# Mutations in an antibody Fv modelled against the toxin RelE

The target is the bacterial addiction module toxin RelE.

Target sequence: MFVRHFVGGVLRVEILDACLKELRSFPKEVLRDFLDATAKLETGLILSMPLSRSLPSLGAGVHELRLKGKSGIFRVIYFMKKKEAFYMVHAFTKKSQKTPQKNIKLALKRIKRFK

Starting Fv, numbered sequentially along each chain: VH: QVQLVQSGAEVKKPGASVKVSCKASGYYFTIGLISWVRQAPGQGLEWMGVIHYEILTEYAQKLQGRVTMTTDTSTSTAYMELRSLRSDDTAVYYCARIFAFGLGVWGQGTTVTVSS VL: DIQMTQSPSSLSASVGDRVTITCRASEDVKTYLSWYQQKPGKAPKLLIYAASNLHTGVPSRFSGSGSGTDFTLTISSLQPEDFATYYCQQSYSSYTFGQGTKLEIK

All structures and binding effects here come from computation rather than measurement.

## Step 1: methionine in place of heavy-chain Tyr53

Put simply, this methionine is predicted to make the Fv hold the target less tightly. Tyr53, in CDR-H2, lies against target Ile15, Leu20 and Leu35, whereas methionine only grazes Leu20. A flexible chain probably covers this hydrophobic patch less well than a ring. Heavy-chain Glu54 gains a salt bridge to target Arg24, but heavy-chain Phe29 leaves target Arg12. The starting design remains the parent.

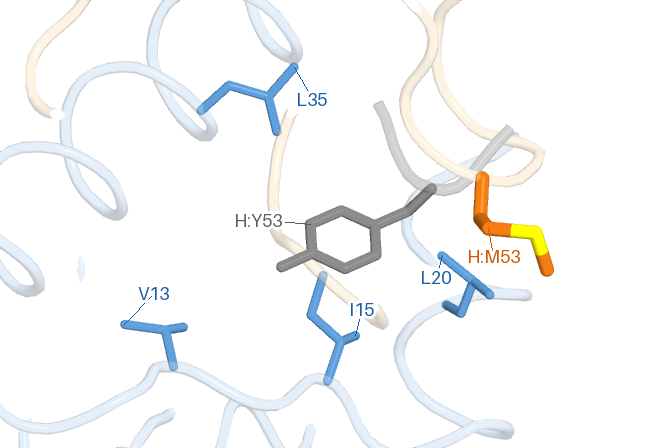
Methionine (orange) in place of heavy-chain Tyr53 (gray), with target Val13, Ile15, Leu20 and Leu35 (blue). The close-ups each come from a single predicted structure, whose polar contacts are dashed; a bond that most other predictions lack is treated as absent in the text.

## Step 2: asparagine in place of heavy-chain Phe99; asparagine, glutamate and tryptophan in place of light-chain Tyr32, Tyr92 and Ser93

The predicted outcome, relative to the parent, is a large loss. In the parent, Tyr32 hydrogen-bonds to target Asp36 and the Tyr92 backbone to target Arg32, while Phe99 and Ser93 make only slight contact. The variant cannot be placed reliably on the target, so the cause is unresolved. It is discarded.

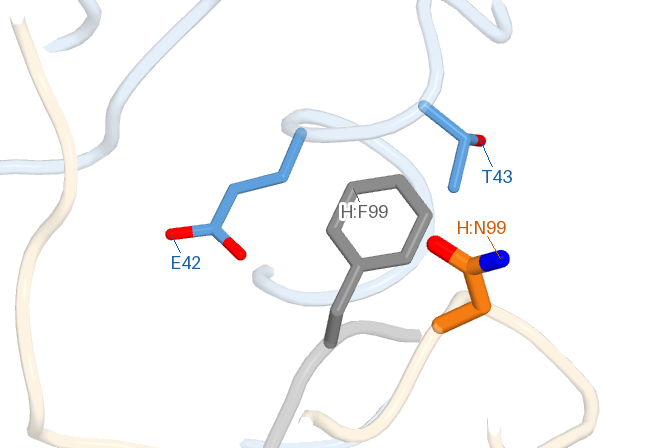
The site of asparagine in place of heavy-chain Phe99, with target Glu42 and Thr43.

## Step 3: tryptophan in place of heavy-chain Phe99

All told, the tryptophan variant is predicted to bind no differently. Phe99, in CDR-H3, skims target Glu42 and Thr43, and the larger ring settles against Val10 and Glu42. Heavy-chain Phe29 loses target Arg12, which may cancel any benefit. The parent stays.

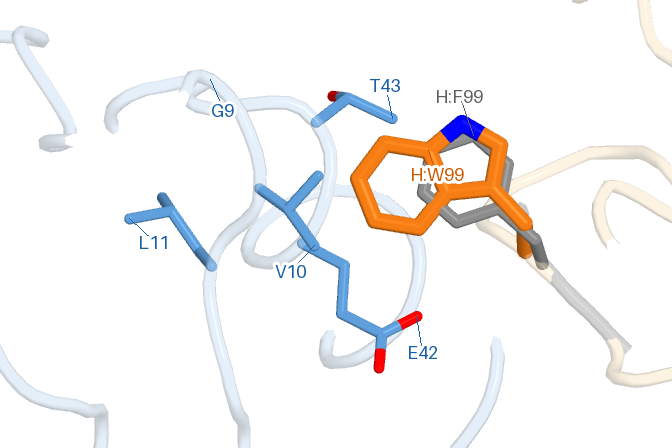
Tryptophan in place of heavy-chain Phe99, near target Val10, Glu42 and Thr43.

## Step 4: phenylalanine and lysine in place of heavy-chain Tyr28 and Leu56; aspartate in place of light-chain Ser52

Together these mutations lower predicted affinity. Leu56 rests against target Lys28, Arg32 and Leu35; lysine gives up that packing and brings a positive charge near Lys28, a plausible penalty. Phe28 newly reaches target Val10 and Arg12, light-chain position 52 stays out of contact, and the Fv repositions. None is kept.

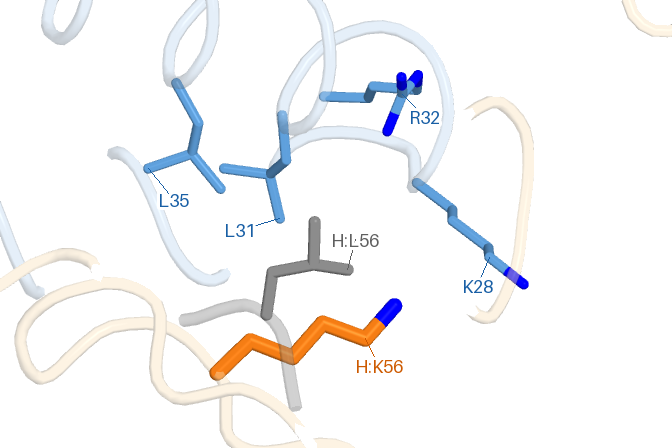
Lysine in place of heavy-chain Leu56, with target Lys28, Leu31, Arg32 and Leu35.

## Step 5: threonine, phenylalanine and tyrosine in place of heavy-chain Tyr28, His52 and Leu56; arginine in place of light-chain Tyr92

Modelled target engagement improves relative to the parent. His52 meets only target Leu35, while the less polar phenylalanine also reaches Ile15, Leu20 and Phe34. Tyr56 keeps the leucine's contacts and adds a hydrogen bond to target Arg32. Thr28 and Arg92 make only marginal contact, and the backbone hydrogen bond from position 92 disappears.

The Fv shifts, bringing heavy-chain Ala100 against target Val10 and Glu42 and breaking the salt bridge from heavy-chain Arg97 to Glu42. The new rings are plausible contributors, but neither is tested alone. This variant becomes the parent.

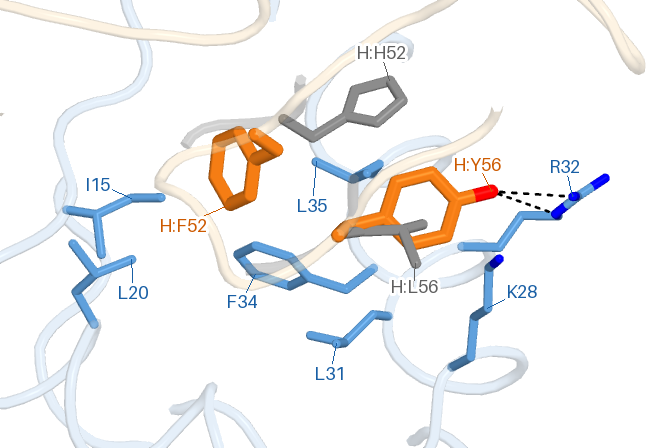
Phenylalanine and tyrosine in place of heavy-chain His52 and Leu56, with target Ile15, Leu20, Lys28, Arg32, Phe34 and Leu35.

## Step 6: arginine, asparagine and isoleucine in place of heavy-chain Tyr56, Thr57 and Phe99

Next to the parent, this variant is predicted to bind far worse. Arg56 contacts target Lys28 and Leu31 but loses Arg32 and Leu35. The backbone hydrogen bond from position 57 to Lys28 disappears as the Fv moves, and Ile99 makes only slight contact. Positive charge at position 56 may again suit its basic surroundings poorly. The set is dropped.

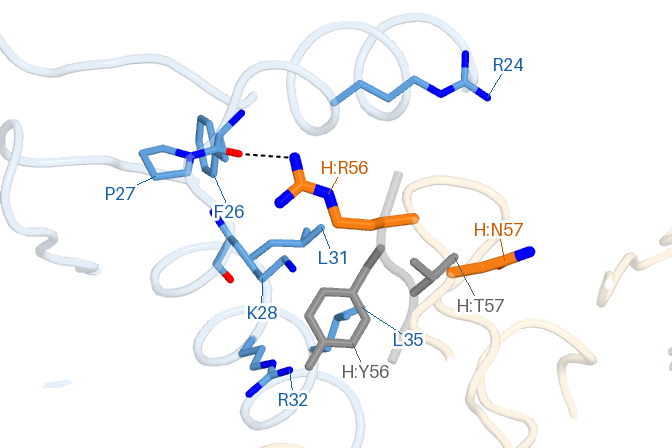
Arginine and asparagine in place of heavy-chain Tyr56 and Thr57, near target Lys28, Leu31, Arg32 and Leu35.

## Step 7: phenylalanine and methionine in place of heavy-chain Tyr53 and Phe101; serine and asparagine in place of light-chain Tyr49 and Ser93

Put simply, the modelled Fv holds the target much less tightly. Position 53 loses target Leu20, and position 101 keeps Lys40 but loses Ala39 and Thr43. The short serine cannot match the reach of framework Tyr49 to target Val10 and Thr43, and position 93 loses its slight contact with Arg32. The Fv also reorients, and no single cause can be separated. The parent stands.

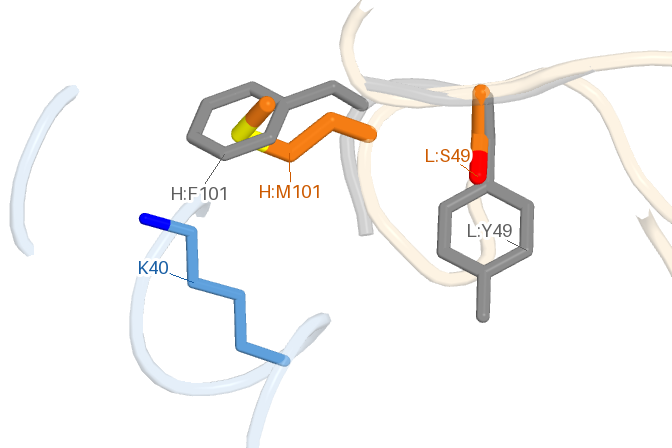
Methionine in place of heavy-chain Phe101 and serine in place of light-chain Tyr49, with target Lys40 and the old binder overlaid on the new pose.

## Step 8: leucine, valine and isoleucine in place of heavy-chain Tyr53, Glu58 and Ala100; valine in place of light-chain Thr56

The computed outcome is a large loss, with no dependable binding geometry. Valine cannot reproduce the salt bridge from Glu58 to target Arg32, or the hydrogen bond from Thr56 to the target Gly8 backbone. Isoleucine may crowd the space Ala100 occupies against target Val10, Glu42 and Thr43. These explanations remain conjecture, and nothing carries forward.

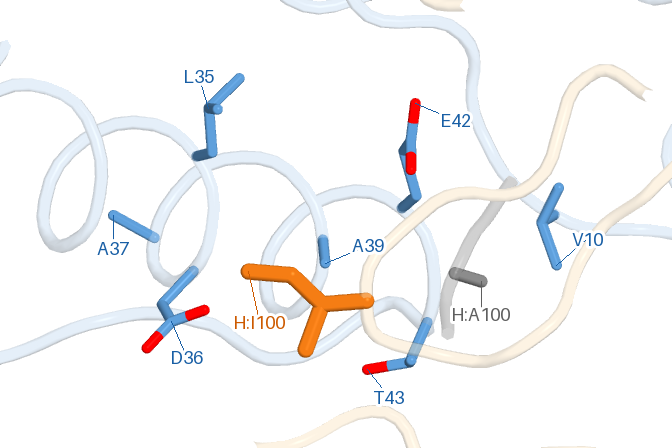
Isoleucine in place of heavy-chain Ala100, overlaid on the parent's pose near target Val10, Ala39, Glu42 and Thr43.

## Step 9: lysine in place of heavy-chain Leu33

All told, the lysine variant is predicted to bind more strongly. Leu33, in CDR-H1, only brushes target Leu35. Lysine forms a hydrogen bond to Thr38 and a salt bridge to Glu42, probably helping by giving that acid a charged partner again. Heavy-chain Tyr53 and Ile55 regain target Ile15 and Leu20, respectively, though some contact with Val10 is lost. This becomes the parent.

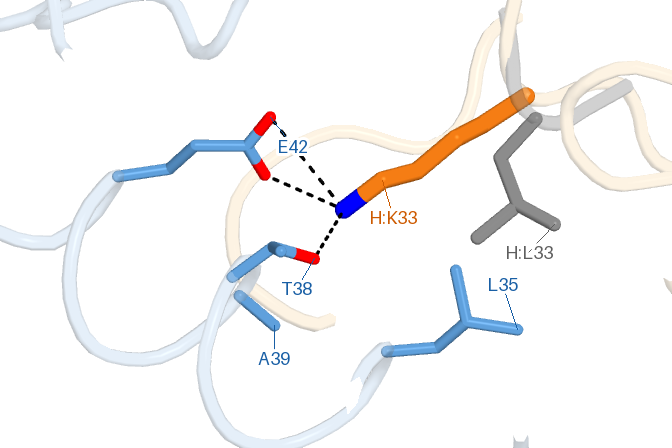
Lysine in place of heavy-chain Leu33, with target Leu35, Thr38, Ala39 and Glu42.

## Step 10: aspartate, aspartate, methionine and alanine in place of heavy-chain Thr30, Glu54, Phe101 and Gly104

These mutations leave predicted affinity about unchanged. Asp54 keeps the salt bridge to target Arg24 and adds packing against it. Met101 retains only a trace of the ring's contact with target Ala39, Lys40 and Thr43, while Asp30 and Ala104 make no lasting contact. Gains and losses may offset each other. The parent is retained.

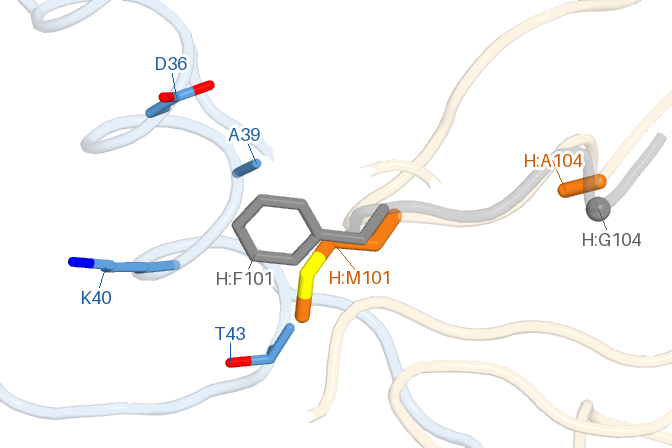
Methionine and alanine in place of heavy-chain Phe101 and Gly104, with target Asp36, Ala39, Lys40 and Thr43.

## Step 11: tyrosine in place of heavy-chain Phe99

Modelled engagement with tyrosine is comparable to the parent's. The ring trades target Val10 for Leu11, stays against Glu42 and adds hydrogen bonding to the target backbone. The new bonding may only repay the cost of taking a hydroxyl out of water. Phe99 stays.

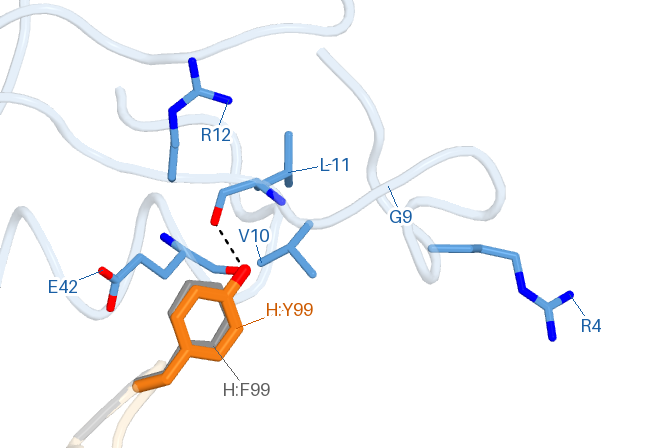
Tyrosine in place of heavy-chain Phe99, near target Val10, Leu11 and Glu42.

## Step 12: phenylalanine in place of light-chain Tyr32

Next to the parent, this variant is predicted to bind worse. Tyr32, in CDR-L1, lightly touches target Asp36 and Lys40, and phenylalanine reaches neither. The hydroxyl may help the ring reach them in this parent, though such faint contacts explain little. Tyr32 is kept.

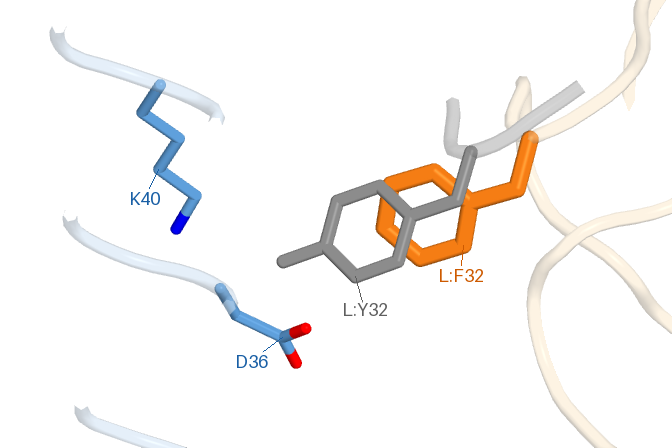
Phenylalanine in place of light-chain Tyr32, with target Asp36 and Lys40.

## Step 13: aspartate in place of heavy-chain Phe99

Put simply, aspartate greatly loosens predicted binding. It loses target Val10 and only skims Glu42, from which heavy-chain Ala100 also withdraws. Since tryptophan and tyrosine are tolerated here, the likely causes are the missing ring and a negative charge near Glu42. The mutation is discarded.

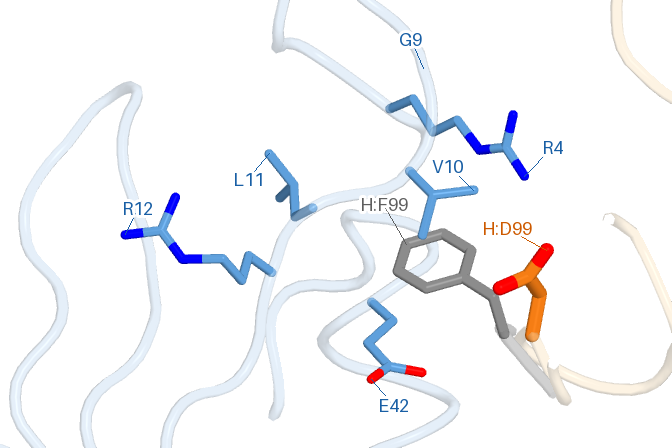
Aspartate in place of heavy-chain Phe99, near target Val10, Leu11 and Glu42.

## Step 14: asparagine in place of light-chain Ser93

The predicted outcome for asparagine is neutral. Both small polar residues just graze target Arg32, suggesting that this CDR-L3 position contributes little. Ser93 stays.

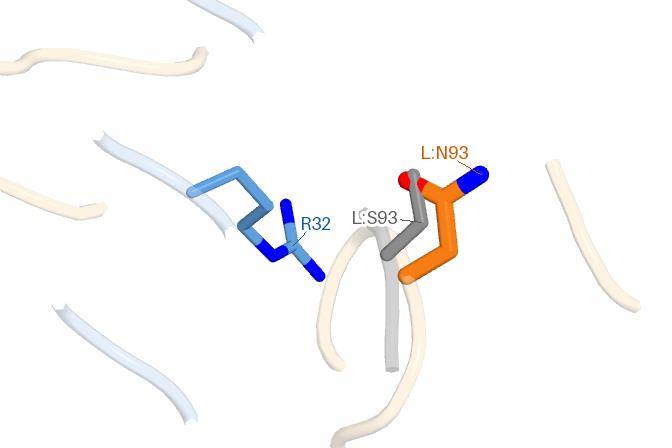
Asparagine in place of light-chain Ser93, with target Arg32.

## Step 15: aspartate in place of heavy-chain Glu54; isoleucine and tryptophan in place of light-chain Val29 and Tyr95

All told, this variant is predicted to bind more strongly. The shorter Asp54 lies against target Arg24 and preserves the salt bridge. Position 29 remains out of contact, and Trp95 gives up the tyrosine's hydrogen bond and most of its contact with target Arg32. Heavy-chain Phe101 moves from target Lys40 and Thr43 to Arg32, Leu35 and Asp36. That repacking may help, but no mutation is isolated, and Asp54 also appears in the neutral step 10. This variant becomes the parent.

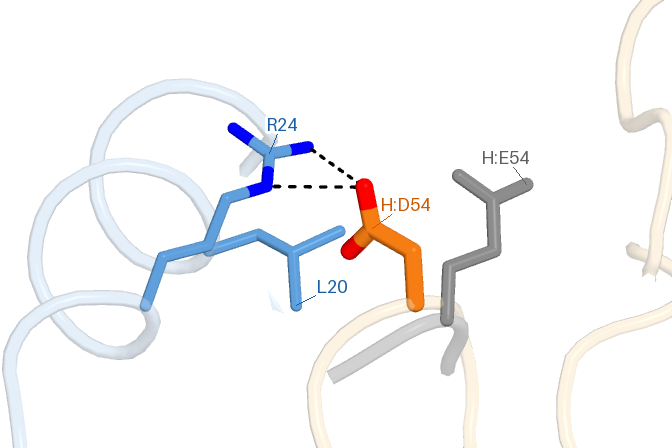
Aspartate in place of heavy-chain Glu54, with target Leu20 and Arg24.

## Step 16: phenylalanine in place of light-chain Tyr32

Here phenylalanine leaves predicted affinity about unchanged. Either ring now rests against target Asp36, so the hydroxyl appears dispensable. The contrast with step 12 suggests that a mutation's effect depends on how the surrounding interface sits. The parent is retained.

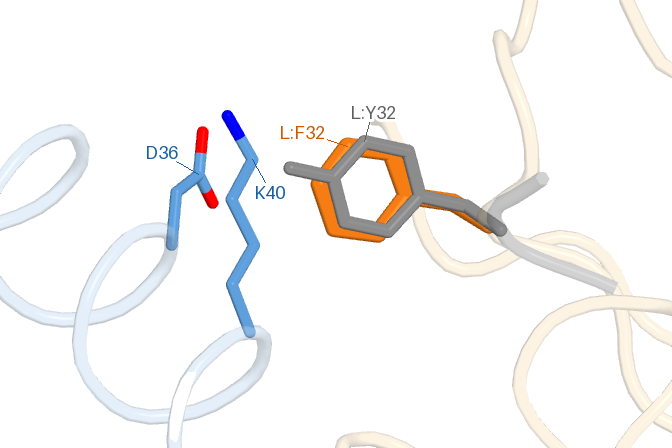
Phenylalanine in place of light-chain Tyr32, near target Asp36 and Lys40.

## The resulting design and the target's preferences

The best design combines steps 5, 9 and 15. It is predicted to bind far better than the starting Fv, with a confidently modelled interface.

Final Fv: VH: QVQLVQSGAEVKKPGASVKVSCKASGYTFTIGKISWVRQAPGQGLEWMGVIFYDIYTEYAQKLQGRVTMTTDTSTSTAYMELRSLRSDDTAVYYCARIFAFGLGVWGQGTTVTVSS VL: DIQMTQSPSSLSASVGDRVTITCRASEDIKTYLSWYQQKPGKAPKLLIYAASNLHTGVPSRFSGSGSGTDFTLTISSLQPEDFATYYCQQSRSSWTFGQGTKLEIK

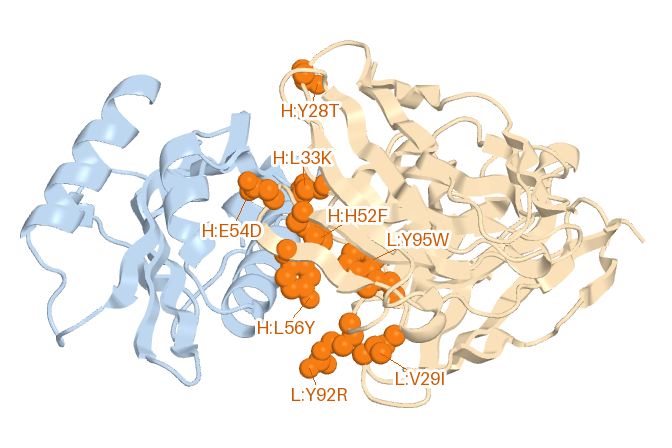
The final complex, with the target pale blue, the Fv pale orange and side chains that differ from the start as orange spheres.

The predictions favor hydrophobic cover over target Ile15, Leu20, Leu23, Leu31 and Leu35, supplied by heavy-chain Phe52, Tyr53, Ile55 and Tyr56. They also favor complementary charges: heavy-chain Lys33 against target Glu42, the only gain traced to a single mutation, and an acid at heavy-chain position 54 against target Arg24. Heavy-chain position 99 suits an aromatic ring near Glu42. Heavy-chain Phe101 and light-chain Tyr32 and Tyr49 cover the target helix from Arg32 to Thr43, while backbone hydrogen bonds secure target Lys28, Arg32 and Glu42.

The predictions disfavor methionine at heavy-chain position 53 and aspartate at 99. Less certainly, because other mutations accompany it, they disfavor positive charge at heavy-chain position 56, beside target Lys28 and Arg32.